The target is UDP-3-O-acyl-N-acetylglucosamine deacetylase from Bdellovibrionota.

Target sequence: MIFQRTLRRAVTVNGVGLHSGKDIRMVIRPARPGKGIVFLRTDVEGCPEIKANYSNVVSTQLATTLACGKITISTVEHVLAALNALGVDNALIEVGGPEVPILDGSAAGYCEAIFEVGLESQLKSKSFLALRKRVECRLDDKWAIAEPASRFEIHASIKWEHPAIGYQEFRYIDGRTKFAEVAGARTFGFMKDVERMKSMGLARGGSLSNAVVLDDQLVLNPEGLRFQDEFVRHKVLDAIGDFKLSGYSMLGSFRLHRAGHDLHVQLVSEILKDRSNYEIIDTTFTREREFVRPQLSPMARPKLAASY

Starting binder sequence: MSEEELKEILEDSLDDPEIVFITLYLAKRYNGFDAKDVFDIIGEEELKEHFSEEEIEILKEEF

Structure prediction before any mutation:
Amino acid sequence: MIFQRTLRRAVTVNGVGLHSGKDIRMVIRPARPGKGIVFLRTDVEGCPEIKANYSNVVSTQLATTLACGKITISTVEHVLAALNALGVDNALIEVGGPEVPILDGSAAGYCEAIFEVGLESQLKSKSFLALRKRVECRLDDKWAIAEPASRFEIHASIKWEHPAIGYQEFRYIDGRTKFAEVAGARTFGFMKDVERMKSMGLARGGSLSNAVVLDDQLVLNPEGLRFQDEFVRHKVLDAIGDFKLSGYSMLGSFRLHRAGHDLHVQLVSEILKDRSNYEIIDTTFTREREFVRPQLSPMARPKLAASY
Amino acid sequence: MSEEELKEILEDSLDDPEIVFITLYLAKRYNGFDAKDVFDIIGEEELKEHFSEEEIEILKEEF
């Protein structure tokens, strides 16, 4: 009944690598039913496919990094957030470098690229992961909690001793909250951390065009914030991306306090390592008869654009 | 899931057949709701505004 989806055609996304500062060509391609989300480094001869799965995460420092053997792909969280939220089950992502392009530091550019080409339903049922138990991860005063729920929900909270941030919280409730409410929330960092990273040869592509940058008191971006609570909205965006590493659309309530990539990936790992924590729901209903499938509407693209 | 919670999810999500179908699966599996309960809760006329007759027949047959 609910079918897997892929892109109608390939779309090219060009941008700068956050750490390398180099121009990266990325192509998001349709993929066969059951393929999942897979990365391929086109700059590496004979590169293996790198599945977007929590078991392939090798680093959560500053960004989510996947590997297959010695070959890595970094900064996957924002494109994964767009793919997760827009309901793309299968895609091949070709990247001409070691990292996904940062774009404006949000998921908005990836959403626009996907809407440009639209989605196509595939003749295979979609499966969901439904939580059956509470699962909890803690690291000092940071925590991530998953609980059974009838839909995908994130309740995120953050706190910084910074006048522009303070305490912020945001509820993302699938069906009620549109992904567009978080898709444009940019990544953020503090100027002294950015300076430290640049002195180490990192963040070479980092600029005010792809991150919200703060000093001790102010947002340094001349355009200001896109949302008053842009910081917690970006945390929700990152969680949506990292939770795609489960390999499923998840059904559950996720409460996140000061969580980052490390706790997101740890939580997914803790859920999936114990089969009693979840149930896989296959949306193949028990129809014994060949049914007339719903006609795939050319209008699905406009409805998708209005829904995200 | 309570009847009130089911109504809330359906009212939020009528534009998204994926959410509707998976919600009904969970409601049936864990709470014993059926297609009649759905039509009593949200109203068949409201469903017809967002779903085709074929989709509504699938709901009636599967849930």

All structures and effects described here are computational predictions, assessed at the binding interface rather than measured.

The first step, I19->N in the binder's second helix, is expected to reduce affinity sharply. The isoleucine rests against target D174, whereas with asparagine the binder cannot be placed reliably. Losing nonpolar surface here may be the cause, but there are no new contacts to inspect. The starting design remains the current lead.

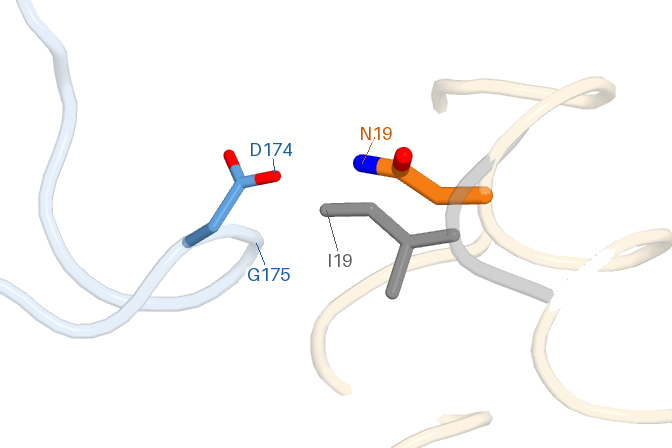
I19->N near target D174 and G175, with the old side chain in gray, the new one in orange and target residues in blue. Dashes in these pictures mark polar contacts in a single prediction; the text follows the consensus of the predictions, so the two can differ.

E8->D + R29->A is predicted to be deleterious and is dropped. E8, in helix 1, gives up its salt bridge to target R176, and R29, in helix 2, its bridge to target E279. Aspartate keeps the charge but probably lacks the reach, while alanine has neither. Binder D16 also comes close to the like-charged target D174. The cost cannot be divided between the mutations.

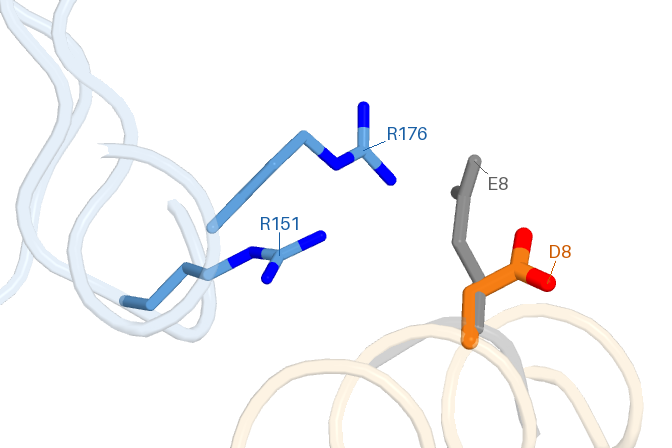
E8->D with target R151 and R176.

T23->V, in helix 2, is expected to reduce affinity. The threonine has no consistent target partner, and the similarly shaped valine only grazes target S150. The binder shifts, its E62 gaining a hydrogen bond to target T286 and its E18 losing packing against target K126. These contacts do not clearly explain the result. T23 stays.

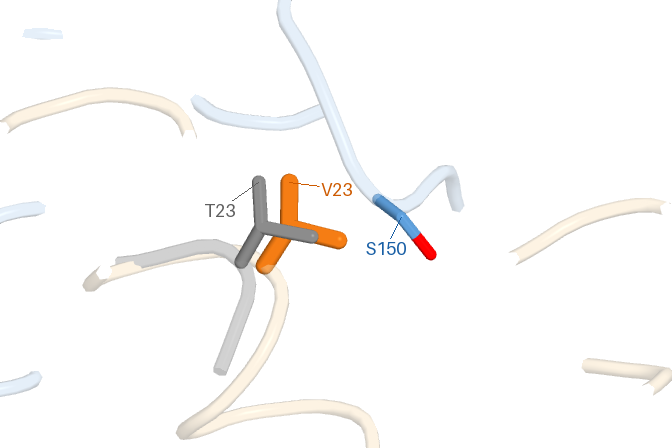
T23->V with target S150.

The next step, F21->L + L26->Y, is predicted to be beneficial. Both sit in helix 2. F21 lies against target M1 and I2, while leucine keeps I2 and meets F285 and F291. L26 reaches only target S150, but tyrosine also covers A130, A149 and I281 and hydrogen-bonds to R132. As the binder resettles, its Y25 gains a hydrogen bond to the backbone of target T283. A ring with a polar tip plausibly suits this mixed surface, although neither mutation is tested alone. This design becomes the current lead.

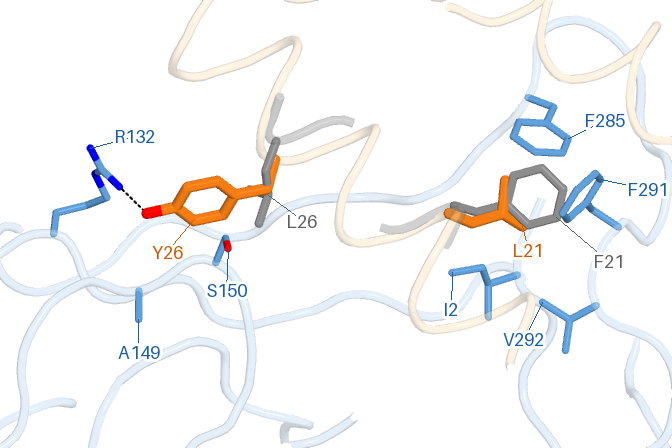
L26->Y and F21->L with target I2, R132, A149, S150, F285 and F291.

With Y30->R, also in helix 2, affinity is expected to fall. The tyrosine lies against target R132 and E279 and hydrogen-bonds to the latter. Arginine forms a salt bridge with E279 and bonds to the backbone of target L131, but brings a positive charge close to R132. Binder Y26 also loses its bond to R132. Repulsion and lost packing probably outweigh the new bridge, and Y30 is kept.

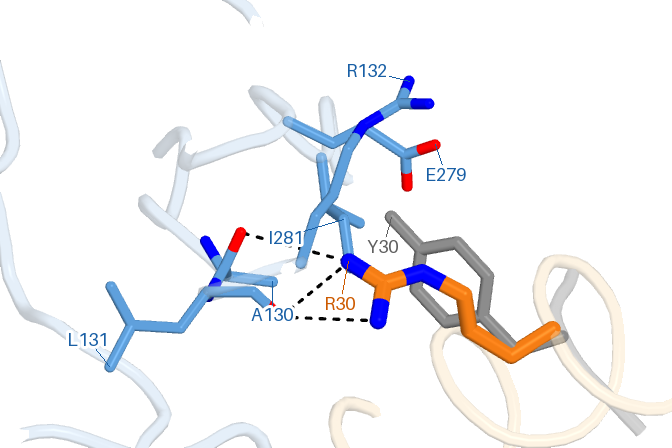
Y30->R with target A130, L131, R132, E279 and I281.

I22->M + E62->R is predicted to be deleterious. In helix 2, I22 fits against target F128 and L251, while methionine trades L251 for I2. In helix 5, E62 hydrogen-bonds to both the side chain and backbone of target T286. Arginine, a donor rather than an acceptor, loses those bonds and retains only contact with target F285. Either mutation could be responsible, and neither is kept.

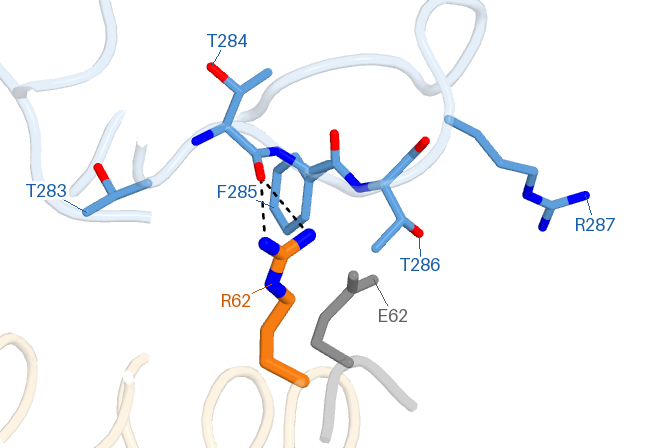
E62->R with target residues T283 through R287.

E55->N, in helix 5, is predicted to be neutral. Both side chains touch target F291, and asparagine adds a hydrogen bond to the backbone of target V292. Elsewhere, binder E62 gains a salt bridge to target R289 while binder E18 loses one to target K126. Gains and losses may cancel, and the current lead stands.

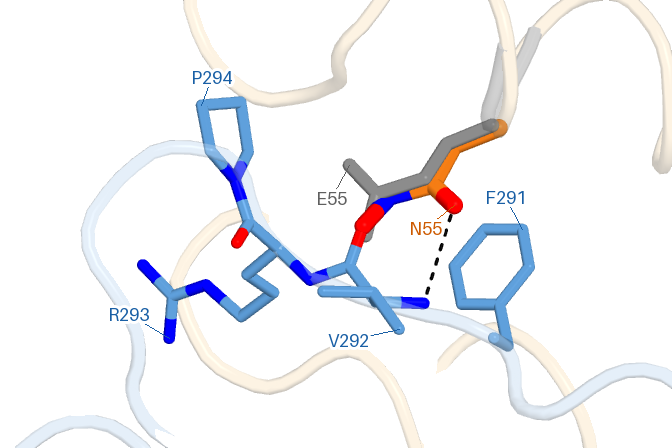
E55->N with target F291, V292, R293 and P294.

The mutation I19->R is expected to enhance affinity. Isoleucine simply leans on target D174, whereas arginine keeps that contact, extends to G175 and forms a salt bridge with D174. Its long aliphatic stem probably replaces the isoleucine's packing while its tip complements the acid. Although binder E18 loses contacts with target K126 and F128, this design takes over as the current lead.

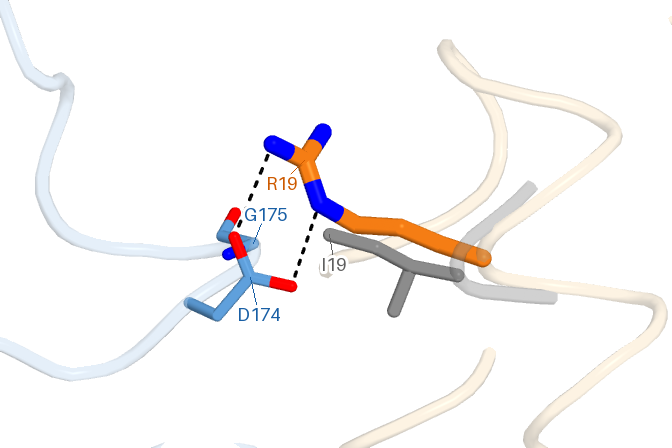
I19->R with target D174 and G175.

For D34->S, in a binder loop, the predicted effect is neutral. Neither residue makes lasting contact with the target, so removing this charge presumably matters little to the interface. D34 is retained.

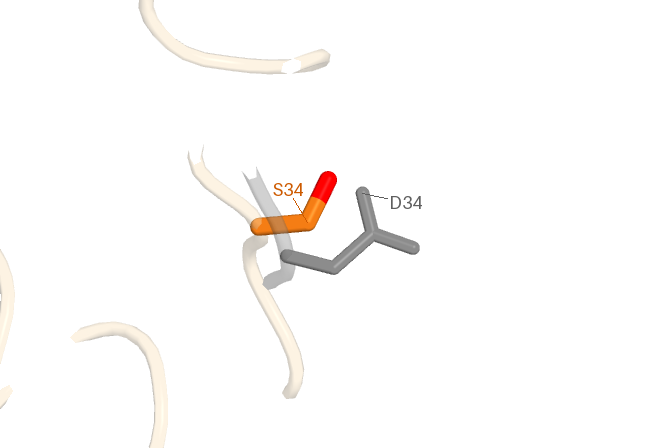
D34->S, with no target residue near enough to draw.

D12->E, in helix 1, is expected to leave affinity about the same. Both acids form salt bridges with target R151 and R176, although packing of this residue on R176 and of binder I9 on R151 is lost. The charge seems to matter more than the exact length. The current lead keeps D12.

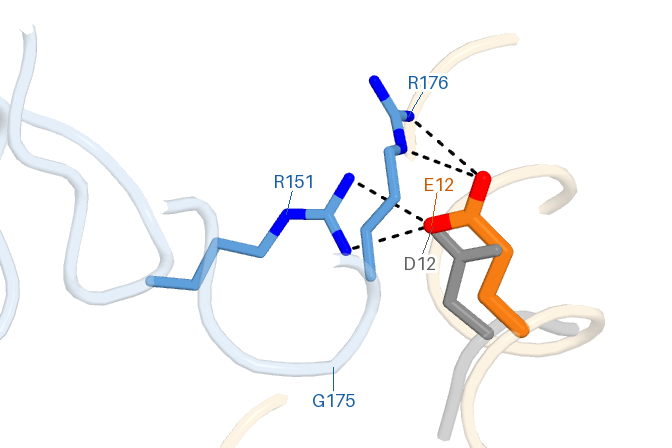
D12->E with target R151, G175 and R176.

R19->N is predicted to be strongly deleterious and is discarded. The salt bridge and packing with target D174 disappear, leaving only a glancing contact with target G175. Binder Y25, Y26 and R29 lose contacts too. Asparagine has now fared poorly against both isoleucine and arginine, probably because it offers neither a substantial nonpolar surface nor a positive charge.

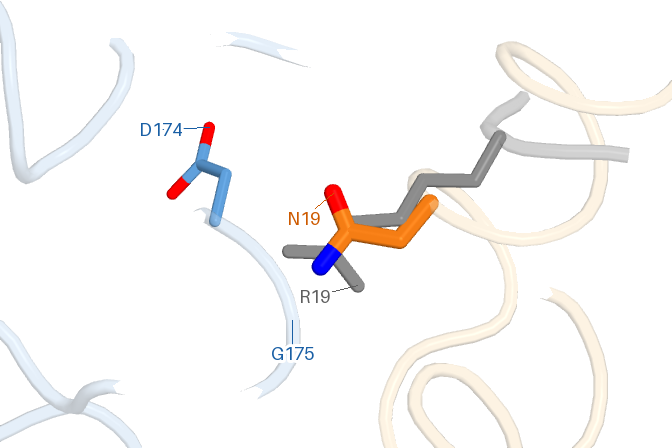
R19->N with target D174 and G175.

In the following step, E18->D + I41->L is expected to enhance affinity. Near the start of helix 2, E18 touches target I2 and R293 and forms a salt bridge with R5. Aspartate keeps I2 and the bridge but no longer meets R293. Position 41, in helix 3, has no regular target contact as either residue. The contacts do not explain the gain, and neither mutation can be credited alone. Both enter the current lead.

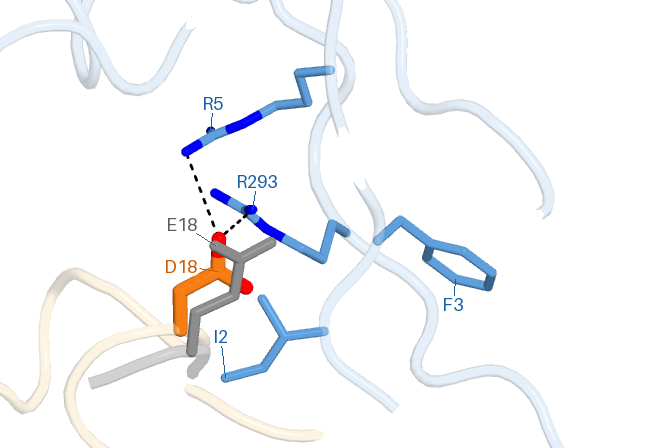
E18->D with target I2, F3, R5 and R293.

A large loss of affinity is expected from D18->P + R29->Y, which is set aside. D18 pairs with target R5, while R29 pairs with target E279, bonds to the backbone of I280 and lies against I281. The mutant has no dependable placement on the target. Removing both charges is a plausible cause, and proline may also alter the start of the helix.

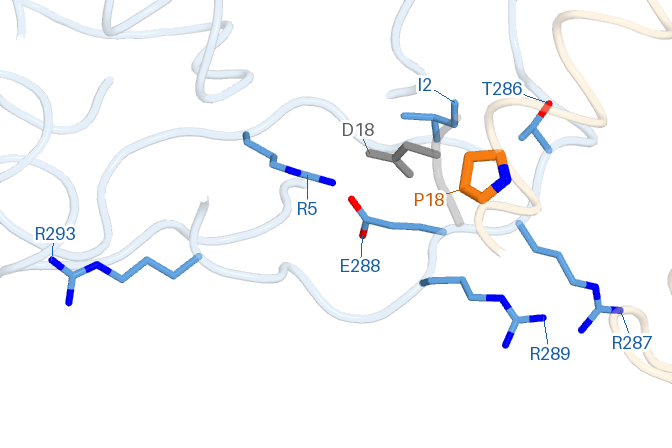
D18->P with target I2, R5, R293 and residues T286 through R289.

D18->S + Y30->R is predicted to be strongly deleterious. Serine still touches target I2, but the salt bridge to target R5 becomes a hydrogen bond. Arginine again gains a bridge to target E279 at the price of tyrosine's packing and a like charge beside target R132, which binder Y26 no longer bonds. Since Y30->R alone was less damaging in an earlier lead, losing the charge at 18 may add to the penalty. The current lead is unchanged.

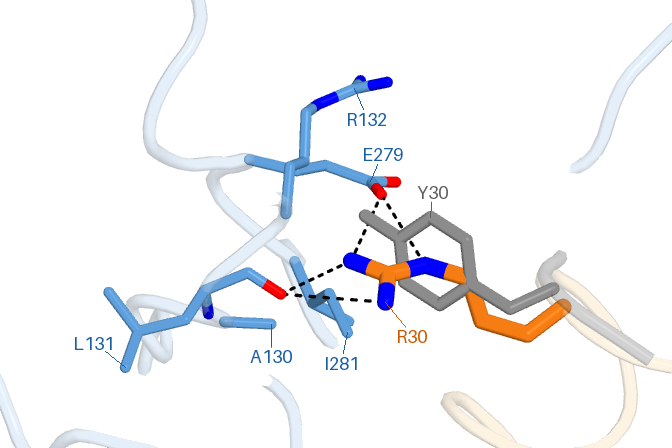
Y30->R with target A130, L131, R132, E279 and I281.

F51->Y + I58->L is expected to reduce affinity. F51, in a binder loop, and I58, in helix 5, both contact target F291, with I58 also meeting F285 and R289. The binder moves, taking Y51 to target R301 and L58 to R293 and L296. Binder E61 loses its salt bridge to target R287, and binder E62 its bonds to target T286. Even conservative substitutions can apparently displace a nonpolar cluster, and this pair is not kept.

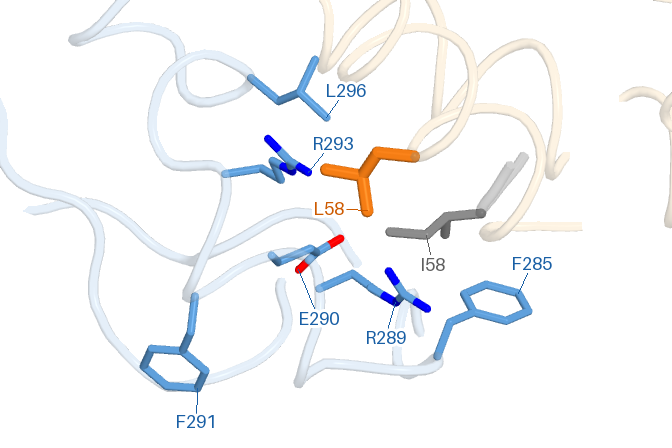
I58->L with target F285, R289, E290, F291, R293 and L296.

The pair D12->N + E62->Y is predicted to be highly deleterious. Uncharged asparagine loses the salt bridges to target R151 and R176 and just brushes G175, although binder E8 picks up a bridge to R151. Tyrosine keeps contact with target F285 but loses the hydrogen bonds to T286. Both acids plausibly matter, but their shares are unresolved, and both stay.

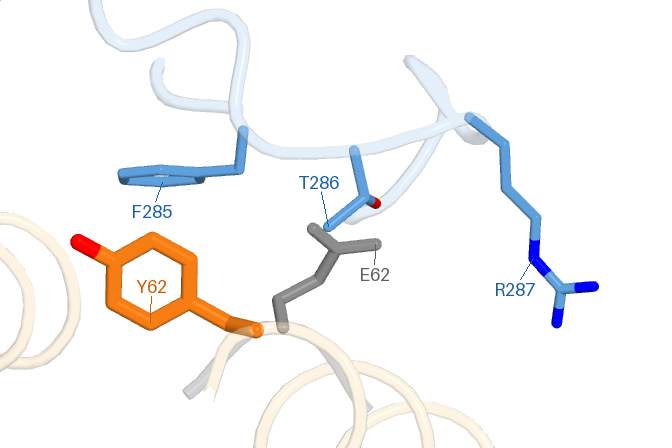
E62->Y with target F285, T286 and R287.

The best design overall carries E18->D + I19->R + F21->L + L26->Y + I41->L. It is expected to bind far more strongly than the starting design, and its interface is predicted with confidence.

Final binder sequence: MSEEELKEILEDSLDDPDRVLITLYYAKRYNGFDAKDVFDLIGEEELKEHFSEEEIEILKEEF

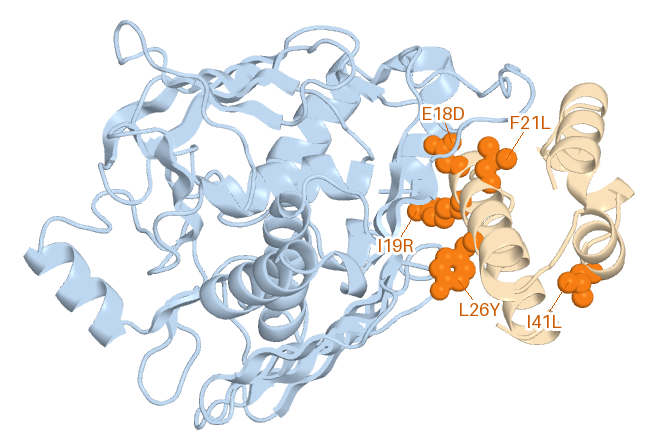
The whole final complex, with the target in pale blue, the binder in pale orange and side chains that differ from the start as orange spheres.

For this target, the predictions favor a central helix with nonpolar and aromatic side chains. Binder L21 meets target I2, F285 and F291, and binder I22 meets target F128 and L251. Tyrosines at binder positions 25, 26 and 30 combine packing with hydrogen bonds to target T283, R132 and E279, respectively. Toward the binder's C-terminus, F51, I58, L59 and F63 gather around target F285 and F291, with E62 bonding to target T286.

Around this core, the predictions favor complementary charges: acids at binder positions 8 and 12 for target R176 and R151, an acid at 18 for target R5, and arginines at 19 and 29 for target D174 and E279. Position 12 tolerates either acid, 34 accepts serine and 55 accepts asparagine. The evidence for positions 8, 18, 21, 22, 26, 29, 51, 58 and 62 comes from paired mutations, so their individual preferences are less certain.

The predictions argue most clearly against asparagine at binder position 19, arginine at 30 beside target R132, and valine at 23. They also discourage combinations that strip away salt bridges or pull the binder's nonpolar cluster off target F285 and F291.